Nanobody changes against an ArnR1-like winged helix-turn-helix domain

An exposed tyrosine on a helix dominates this site: it offers a broad aromatic face with a polar hydroxyl at its edge. It belongs to the ArnR1-like winged helix-turn-helix domain-containing protein from Sulfolobaceae, and the binder is a nanobody. Both structures and outcomes here are computed, not measured, so whether any design really binds is unknown.

Target sequence: MRISFNKRKRTEYQIMFQILDALSKGPLPKTKLMYKADLTYVVSEKYLPYLQNIGAIKKDKELYYITEKGYEIRNLLETYIRKAEEIKKVLEELKRTIKMKSGDEGVKIKKENKVIKSDR

Starting nanobody: QVQLQESGGGLVQAGGSLRLSCAASGRTVSIPWMGWFRKAPGKEREFVAAISWSDGETYYADSVKGRFAFSRDNAKNTVYLQMNSLKPEDTAVYYCVAAVTYRISSYYPVTKFYWGQGTQVTVSS

Structure prediction before any mutation:
């Protein structure tokens, strides 16, 4: 199953996962890899050398390959991302449930400008 | 636990053709992709061709593009490398490789690479 993220807000781990997931299906030329992993040129120039340096992928001329270490990292990243999303959903449900019970005052827990800005 | 058996190598004159086969046997789980690499004396092992199992796309090294064709027979768990317009520079031991995924843990699988024993291809002038 492909994990899809907001391209502008992808975490470092999400970007790495998408690169490794694309290569988990076989070697790819750079342009095809960038397409399948939703990479811009700038992002590709940051993460492809990094993944090569840690031994997760290799490059032979114009083709990239995933290594056995790369598969291991991909699987750990997938697990981490999935569990983090599960935790996030539970937290959101908790907040929603607390809001329904405390609706007697009609005031949200905080008017802290909530770092909402950090989401955008 | 997975074994790969190459066949079809041999001696051929320049300009000729050979067809390599690689049959997978043993307990099968998931094989995300298969490929061919080759090793010539005095050179590092190099990529030749690969096929993605999920979408059937194939990829080739520039040195063989247009001359080699990778295909598969899903019913027999076998892949083929059709090699046409062979050159002396294609002389090498050709190895089949498969990425094989096992479910060892309920949390994440493990992928290992399996290699065949190799088959010699010799192209004479």
């Amino acid at each position: 199953m492909r994990i899809s993220f907001n391209k502008r807000k992808r975490t470092e781990y999400q970007i790495m996962f998408q690169i490794l997931d694309a290569l988990s299906k076989g070697p790819l030329p750079k342009t095809k890899l960038m397409y399948k992993a939703d990479l811009t040129y700038v992002v590709s120039e940051k993460y492809l050398p990094y993944l090569q340096n840690i031994g997760a992928i290799k490059k032979d001329k114009e083709l990239y390959y995933i290594t056995e270490k790369g598969y291991e990292i991909r699987n750990l990243l997938e697990t981490y991302i999935r569990k983090a999303e599960e935790i996030k959903k539970v937290l959101e449900e908790l907040k929603r449930t607390i809001k329904m019970k405390s609706g007697d005052e009609g005031v949200k827990i905080k008017k802290e400008n909530k770092v909402i800005k950090s989401d955008r | 636990q997975v074994q790969l058996q190459e066949s079809g190598g041999g001696l051929v004159q320049a300009g000729g053709s050979l067809r390599l086969s690689c049959a997978a046997s043993g307990r099968t789980v998931s094989i995300p992709w298969m490929g061919w690499f080759r090793k010539a004396p005095g050179k590092e092992r190099e990529f030749v061709a690969a096929i993605s199992w999920s979408d059937g796309e194939t990829y080739y090294a520039d040195s063989v593009k247009g001359r080699f064709a990778f295909s598969r027979d899903n019913a027999k768990n076998t892949v083929y490398l059709q090699m046409n317009s062979l050159k002396p520079e294609d002389t090498a031991v050709y190895y089949c490789v498969a990425a094989v995924t096992y479910r060892i843990s309920s949390y994440y699988p493990v992928t290992k690479f399996y290699w065949g024993q190799g088959t010699q291809v010799t192209v004479s002038s």

Residues are counted sequentially along each chain, so the nanobody numbers follow no antibody scheme. The tyrosine is the target's Y71. In the starting model, the binder's W33 hydrogen-bonds to it, while A99, T111 and F113 lie against it. To one side are the target's lysines K25, K32 and K36 and the loop G26-P27-L28-P29; to the other are E68, N75, L76 and E78. The binder's framework residues F37 and F47 cover Y65 and L63 on the target's strands.

The first round brings S52D, in CDR2. The design ranks worse, so the start remains the working design. S52's side chain hydrogen-bonds to the backbone of the target's K25, whereas the model does not settle where D52 goes. An acid among lysines looks sensible on charge alone, and the contacts do not explain why it falls short.

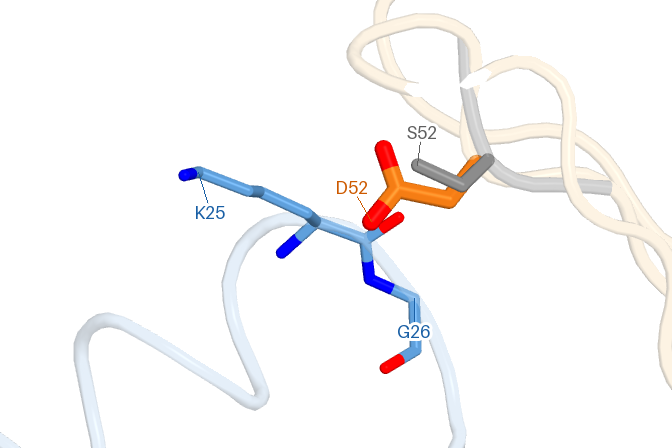
Close-up of S52D laid onto the earlier design's pose, with the old side chain gray, the new one orange and the target's K25 and G26 blue. Only one of the repeated predictions is pictured each time, with dashes for its possible hydrogen bonds; some don't hold up in repeat predictions, and the text doesn't count them.

The second round pairs S106G with Y108P, both in CDR3. The modelled interaction gets stronger, and both changes are carried forward. Y108 had rested against the target's L76, but P108 makes no lasting contact, and residue 106 has none before or after. The contacts therefore do not account for the gain, and the two changes cannot be separated.

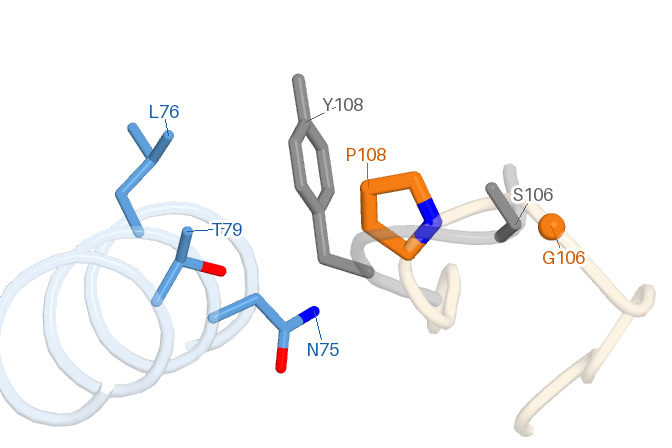
Close-up of Y108P and S106G, with the target's N75, L76 and T79.

Next come P32Y in CDR1 and E57Q in CDR2, together. The predicted effect is strongly negative, and neither is kept. P32 had only grazed the target's S24, K25 and Y71, while E57 formed a salt bridge with K32. Neither new side chain has a reliable position. Glutamine cannot replace the lost charge, which may contribute, but the bulkier tyrosine could matter as much.

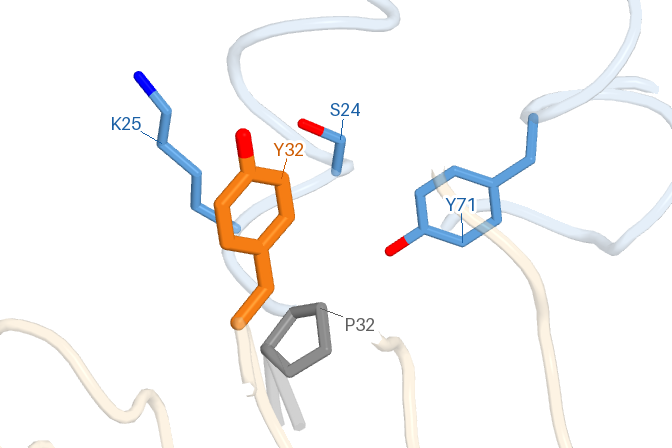
Close-up of P32Y, with the target's S24, K25 and Y71.

P109R and K112Y then change CDR3 together. This pair is expected to hurt, and the working design stays as it was. P109's backbone had hydrogen-bonded to the target's N75. R109 instead pairs with E78 but sits near the like-charged R74, and Y112 loses K112's slight contact with E68. The whole pose shifts: Y59 gains a hydrogen bond to K32, while F47 loses its contacts with D60 and F113 its contact with T67. One new salt bridge apparently does not repay that disruption, though the pair hides which change is responsible.

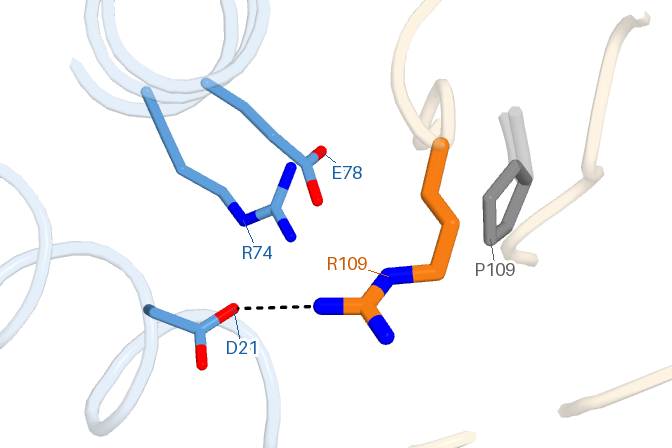
Close-up of P109R, with the old binder laid onto the new pose and the target's D21, R74 and E78.

T111S, a change in CDR3, is tested alone in the following round. It ranks worse and is dropped. T111 lies against the target's Y71; S111 still does, and its backbone gains a hydrogen bond to N75. The pose also shifts, moving F47 from D60 to Y65 and S52's hydrogen bond from K25 to P27. Serine lacks threonine's methyl group, so a smaller nonpolar surface against the tyrosine is a likely reason.

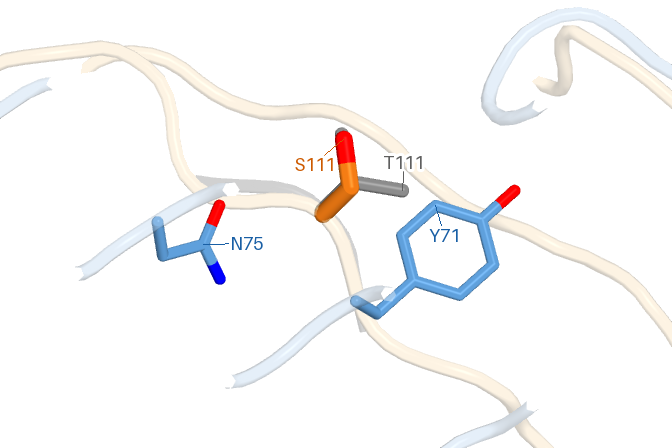
Close-up of T111S, with the old binder laid onto the new pose and the target's Y71 and N75.

A99P also concerns the CDR3 surface facing Y71. The predicted effect is positive, and P99 joins the working design. A99 had made only slight contact with the tyrosine, while P99 lies firmly against it, probably because proline offers more nonpolar surface. Elsewhere, F47 trades D60 for Y65 and D62 gains contacts with D60 and K61, while E57 loses its salt bridge with K32.

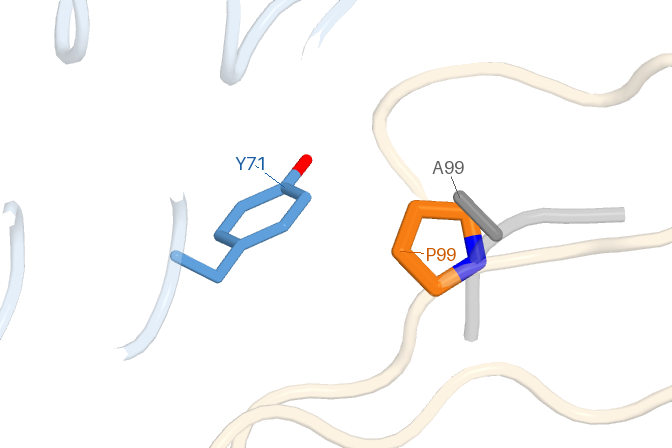
Close-up of A99P, with the target's Y71.

With P99 in place, T111S is tried on the new background. The modelled interaction gets weaker, and T111 stays. Here both side chains touch the target's Y71 and hydrogen-bond to N75, so the listed contacts do not separate them. The missing methyl group remains the simplest explanation.

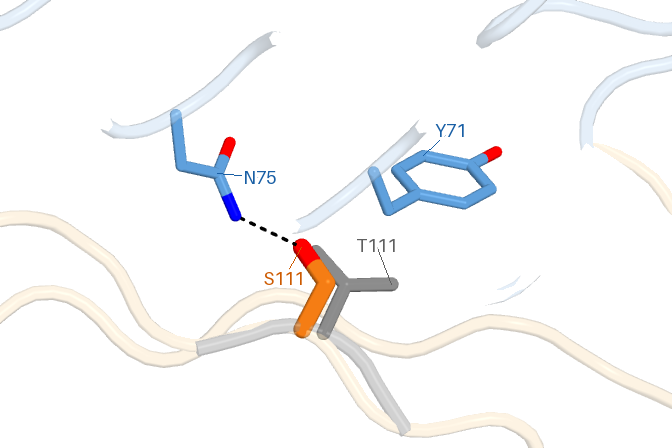
Close-up of T111S, with the target's Y71 and N75.

S52G in CDR2 and R103H in CDR3 form the next pair. The prediction hardly moves, and the working design is unchanged. G52 loses the hydrogen bond to K25's backbone and only grazes that residue. H103 gives up R103's salt bridge with the target's E78, along with its closeness to the like-charged R74. D62's backbone also loses its bond to D60. Several contacts vanish at little net cost, though opposing effects could be hidden within the pair.

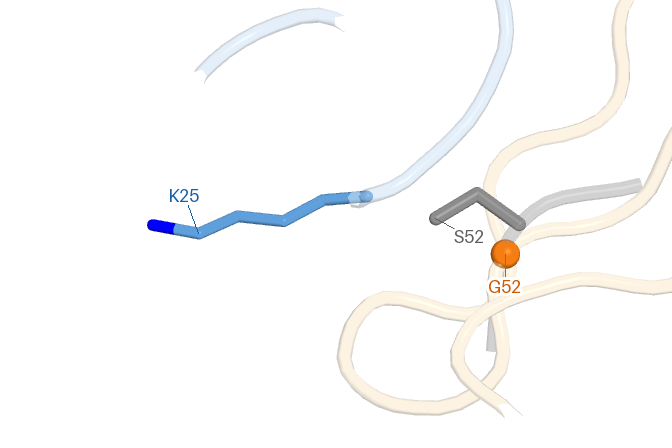
Close-up of S52G, with the target's K25.

S54E and T58I both fall in CDR2. This round is a tie, and neither change is adopted. S54 had only brushed the target's K25; E54 lies against it and forms a salt bridge with K36. Residue 58 makes no lasting contact either way. The new charge pair brings no visible gain, perhaps because it sits in water-exposed surroundings.

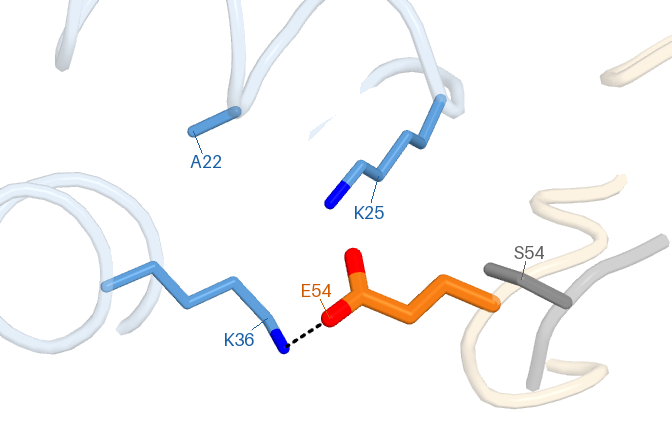
Close-up of S54E, with the target's A22, K25 and K36.

S52R returns to CDR2 with a long, positively charged side chain. It ranks better and is carried forward. S52 had a single hydrogen bond to K25's backbone; R52 spreads over K25, G26, P27 and L28 and bonds to G26's backbone. E57 also regains its salt bridge with K32. The longer side chain's reach may help, even with the like-charged K36 nearby.

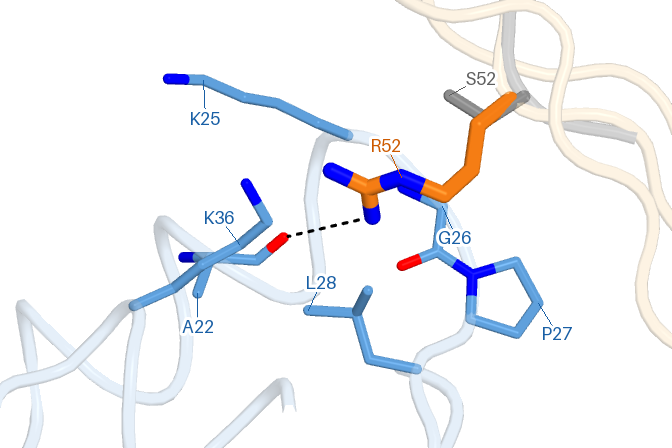
Close-up of S52R, with the target's A22, K25, G26, P27, L28 and K36.

F113M swaps one large nonpolar side chain in CDR3 for another. The change is expected to hurt, so F113 is retained. F113 covers the target's T67, E68 and Y71, and its backbone bonds to E68. M113 keeps E68 and Y71 but loses T67 and the backbone bond, and Y59 loses its hydrogen bond to K32, although W33 gains contact with P27. Methionine is nonpolar but not aromatic, which probably makes it a poorer partner for this surface.

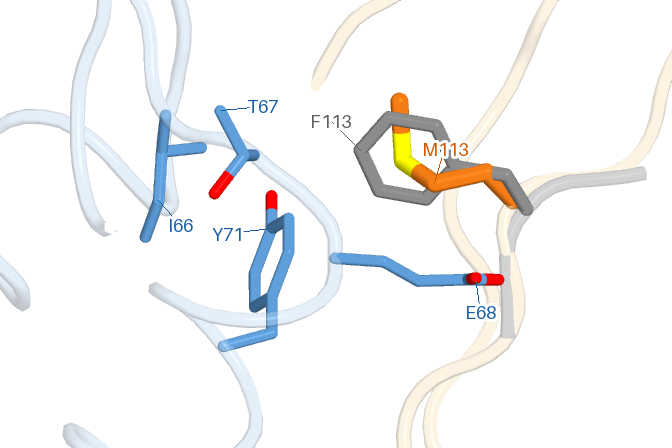
Close-up of F113M, with the target's I66, T67, E68 and Y71.

R52A cuts the arginine back to a small nonpolar side chain. The two designs come out about level, and R52 remains. A52 merely grazes K25, giving up the contacts with G26, P27 and L28, while D62 gains a salt bridge with K61. The arginine's many contacts are evidently not essential to the prediction; its closeness to K36 may offset part of their value.

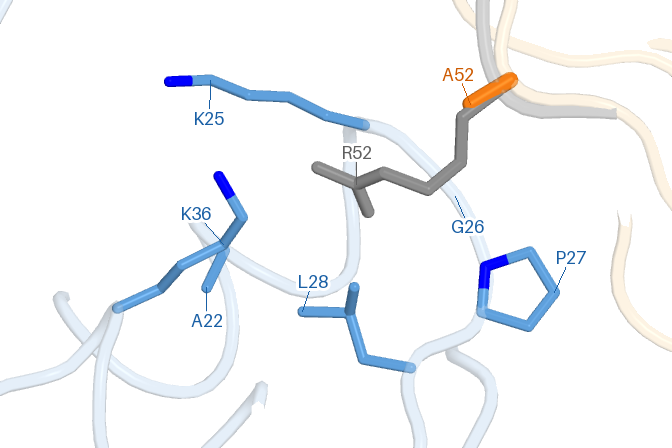
Close-up of R52A, with the target's A22, K25, G26, P27, L28 and K36.

P32S puts a small polar side chain in CDR1. The design ranks worse, and P32 stays. By now P32 lies against the target's K25; S32 instead hydrogen-bonds to S24's backbone. W33 gains contact with P27, while D62 loses its backbone bond to D60. The new hydrogen bond does not seem to make up for proline's larger nonpolar surface.

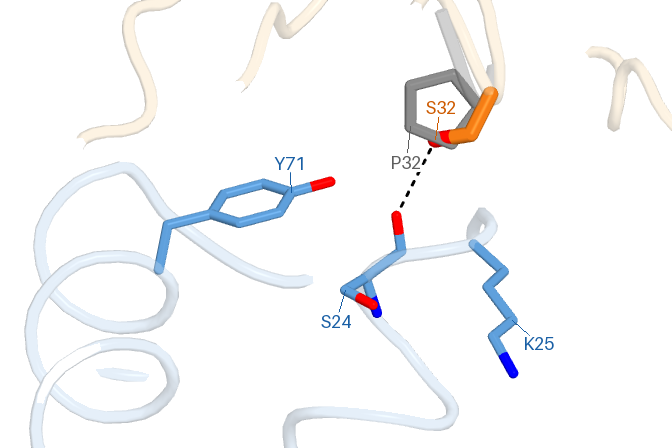
Close-up of P32S, with the target's S24, K25 and Y71.

R52S and P108S change CDR2 and CDR3 together. The predicted effect is negative, and both are rejected. S52 restores the single bond to K25's backbone in place of arginine's wider contacts. S108 bonds to the target's T79 but leaves L76, which P108 now touches in the working design. K32 switches its salt bridge from E57 to D55. Lost nonpolar cover at L76 may contribute, but the pair does not isolate it.

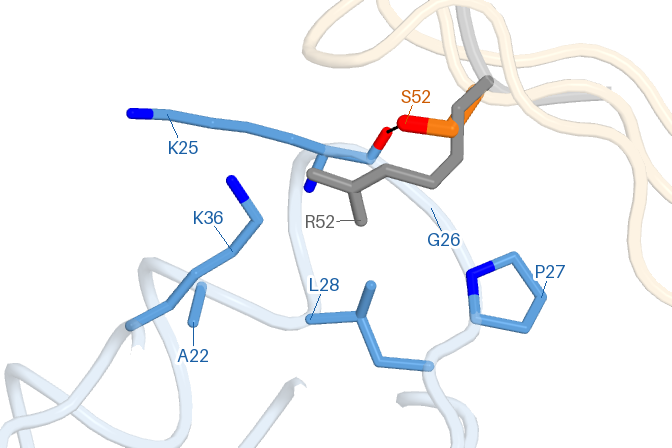
Close-up of R52S, with the target's A22, K25, G26, P27, L28 and K36.

Y102R and T111S are combined in CDR3. The modelled interaction gets weaker, and the working design holds. Residue 102 makes no lasting contact before or after, and S111 keeps the contacts with Y71 and N75. The result agrees with T111S on its own, but says little about Y102R.

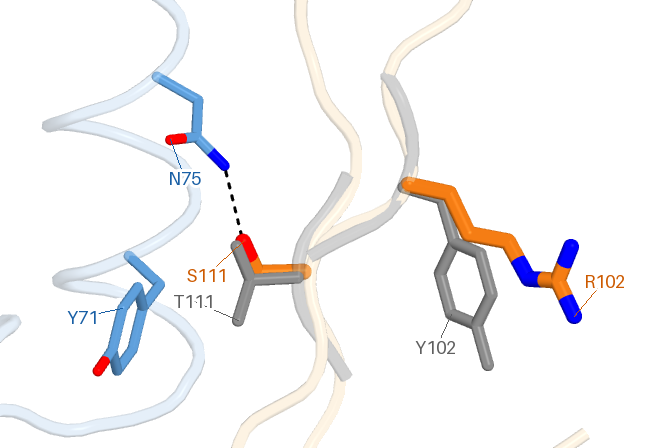
Close-up of T111S and Y102R, with the target's Y71 and N75.

T111N places a larger, more polar side chain at the same position. It ranks far worse and is discarded. N111 touches Y71 and E72 but loses threonine's hydrogen bond to N75. Y59 also loses its bond to K32, and P108 its contact with L76. A bulkier polar group appears to suit this spot beside the tyrosine poorly.

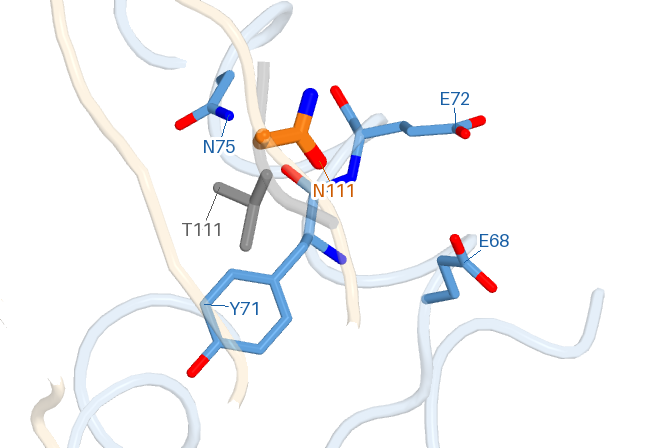
Close-up of T111N, with the target's E68, Y71, E72 and N75.

R103Y and T111S make another CDR3 pair. This one is expected to hurt, and neither is kept. Y103 only grazes the target's E78, losing arginine's salt bridge, while S111 keeps its contacts with Y71 and N75. Y59's bond to K32 disappears as well. T111S alone has already ranked worse, so the share owed to residue 103 remains open.

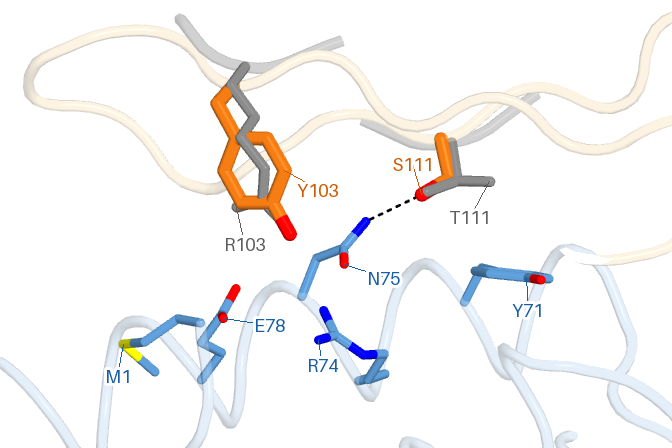
Close-up of T111S and R103Y, with the target's M1, Y71, R74, N75 and E78.

The best design overall therefore carries S52R, A99P, S106G and Y108P. It ranks far better than the start, with moderate confidence in its predicted interface.

Final nanobody: QVQLQESGGGLVQAGGSLRLSCAASGRTVSIPWMGWFRKAPGKEREFVAAIRWSDGETYYADSVKGRFAFSRDNAKNTVYLQMNSLKPEDTAVYYCVAPVTYRISGYPPVTKFYWGQGTQVTVSS

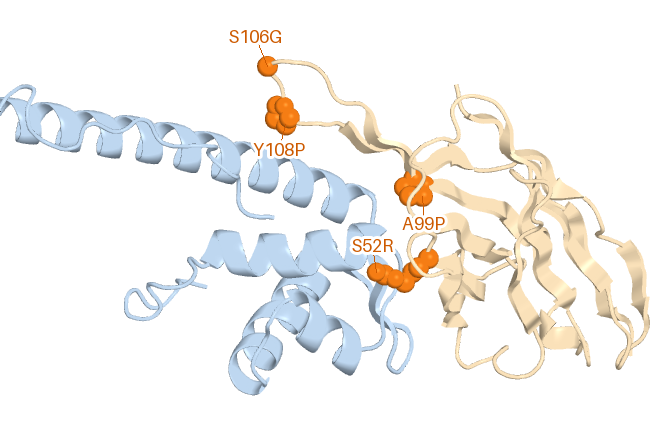
The whole final complex, with the target pale blue, the binder pale orange and the side chains that differ from the start shown as orange spheres.

What the predictions favor is a close, mostly nonpolar fit around the target's Y71, held at its edges by hydrogen bonds. Position 111 wants threonine: serine ranks worse even alone, and asparagine far worse. Position 113 wants phenylalanine rather than methionine, and position 99 favors proline over alanine. Proline also suits position 32, where serine alone ranks worse; tyrosine fares badly too, but only alongside E57Q.

Position 52 is more tolerant. Arginine ranks above serine, yet alanine matches arginine, so wide contact with the lysine edge is not a requirement. Aspartate is best avoided there, despite the lysines. Proline at 108 is favored only in company with other changes, as is keeping P109, whose backbone bonds to N75. W33, F37 and F47 cover much of the site in the model, but no round tests them.

Extra charge pairs deserve caution. A glutamate at 54 reaches K36 without a predicted gain, and the salt bridge from R103 to E78 is never shown to be essential. The safer course is to preserve the snug contacts around Y71 before adding polar or charged groups at the rim.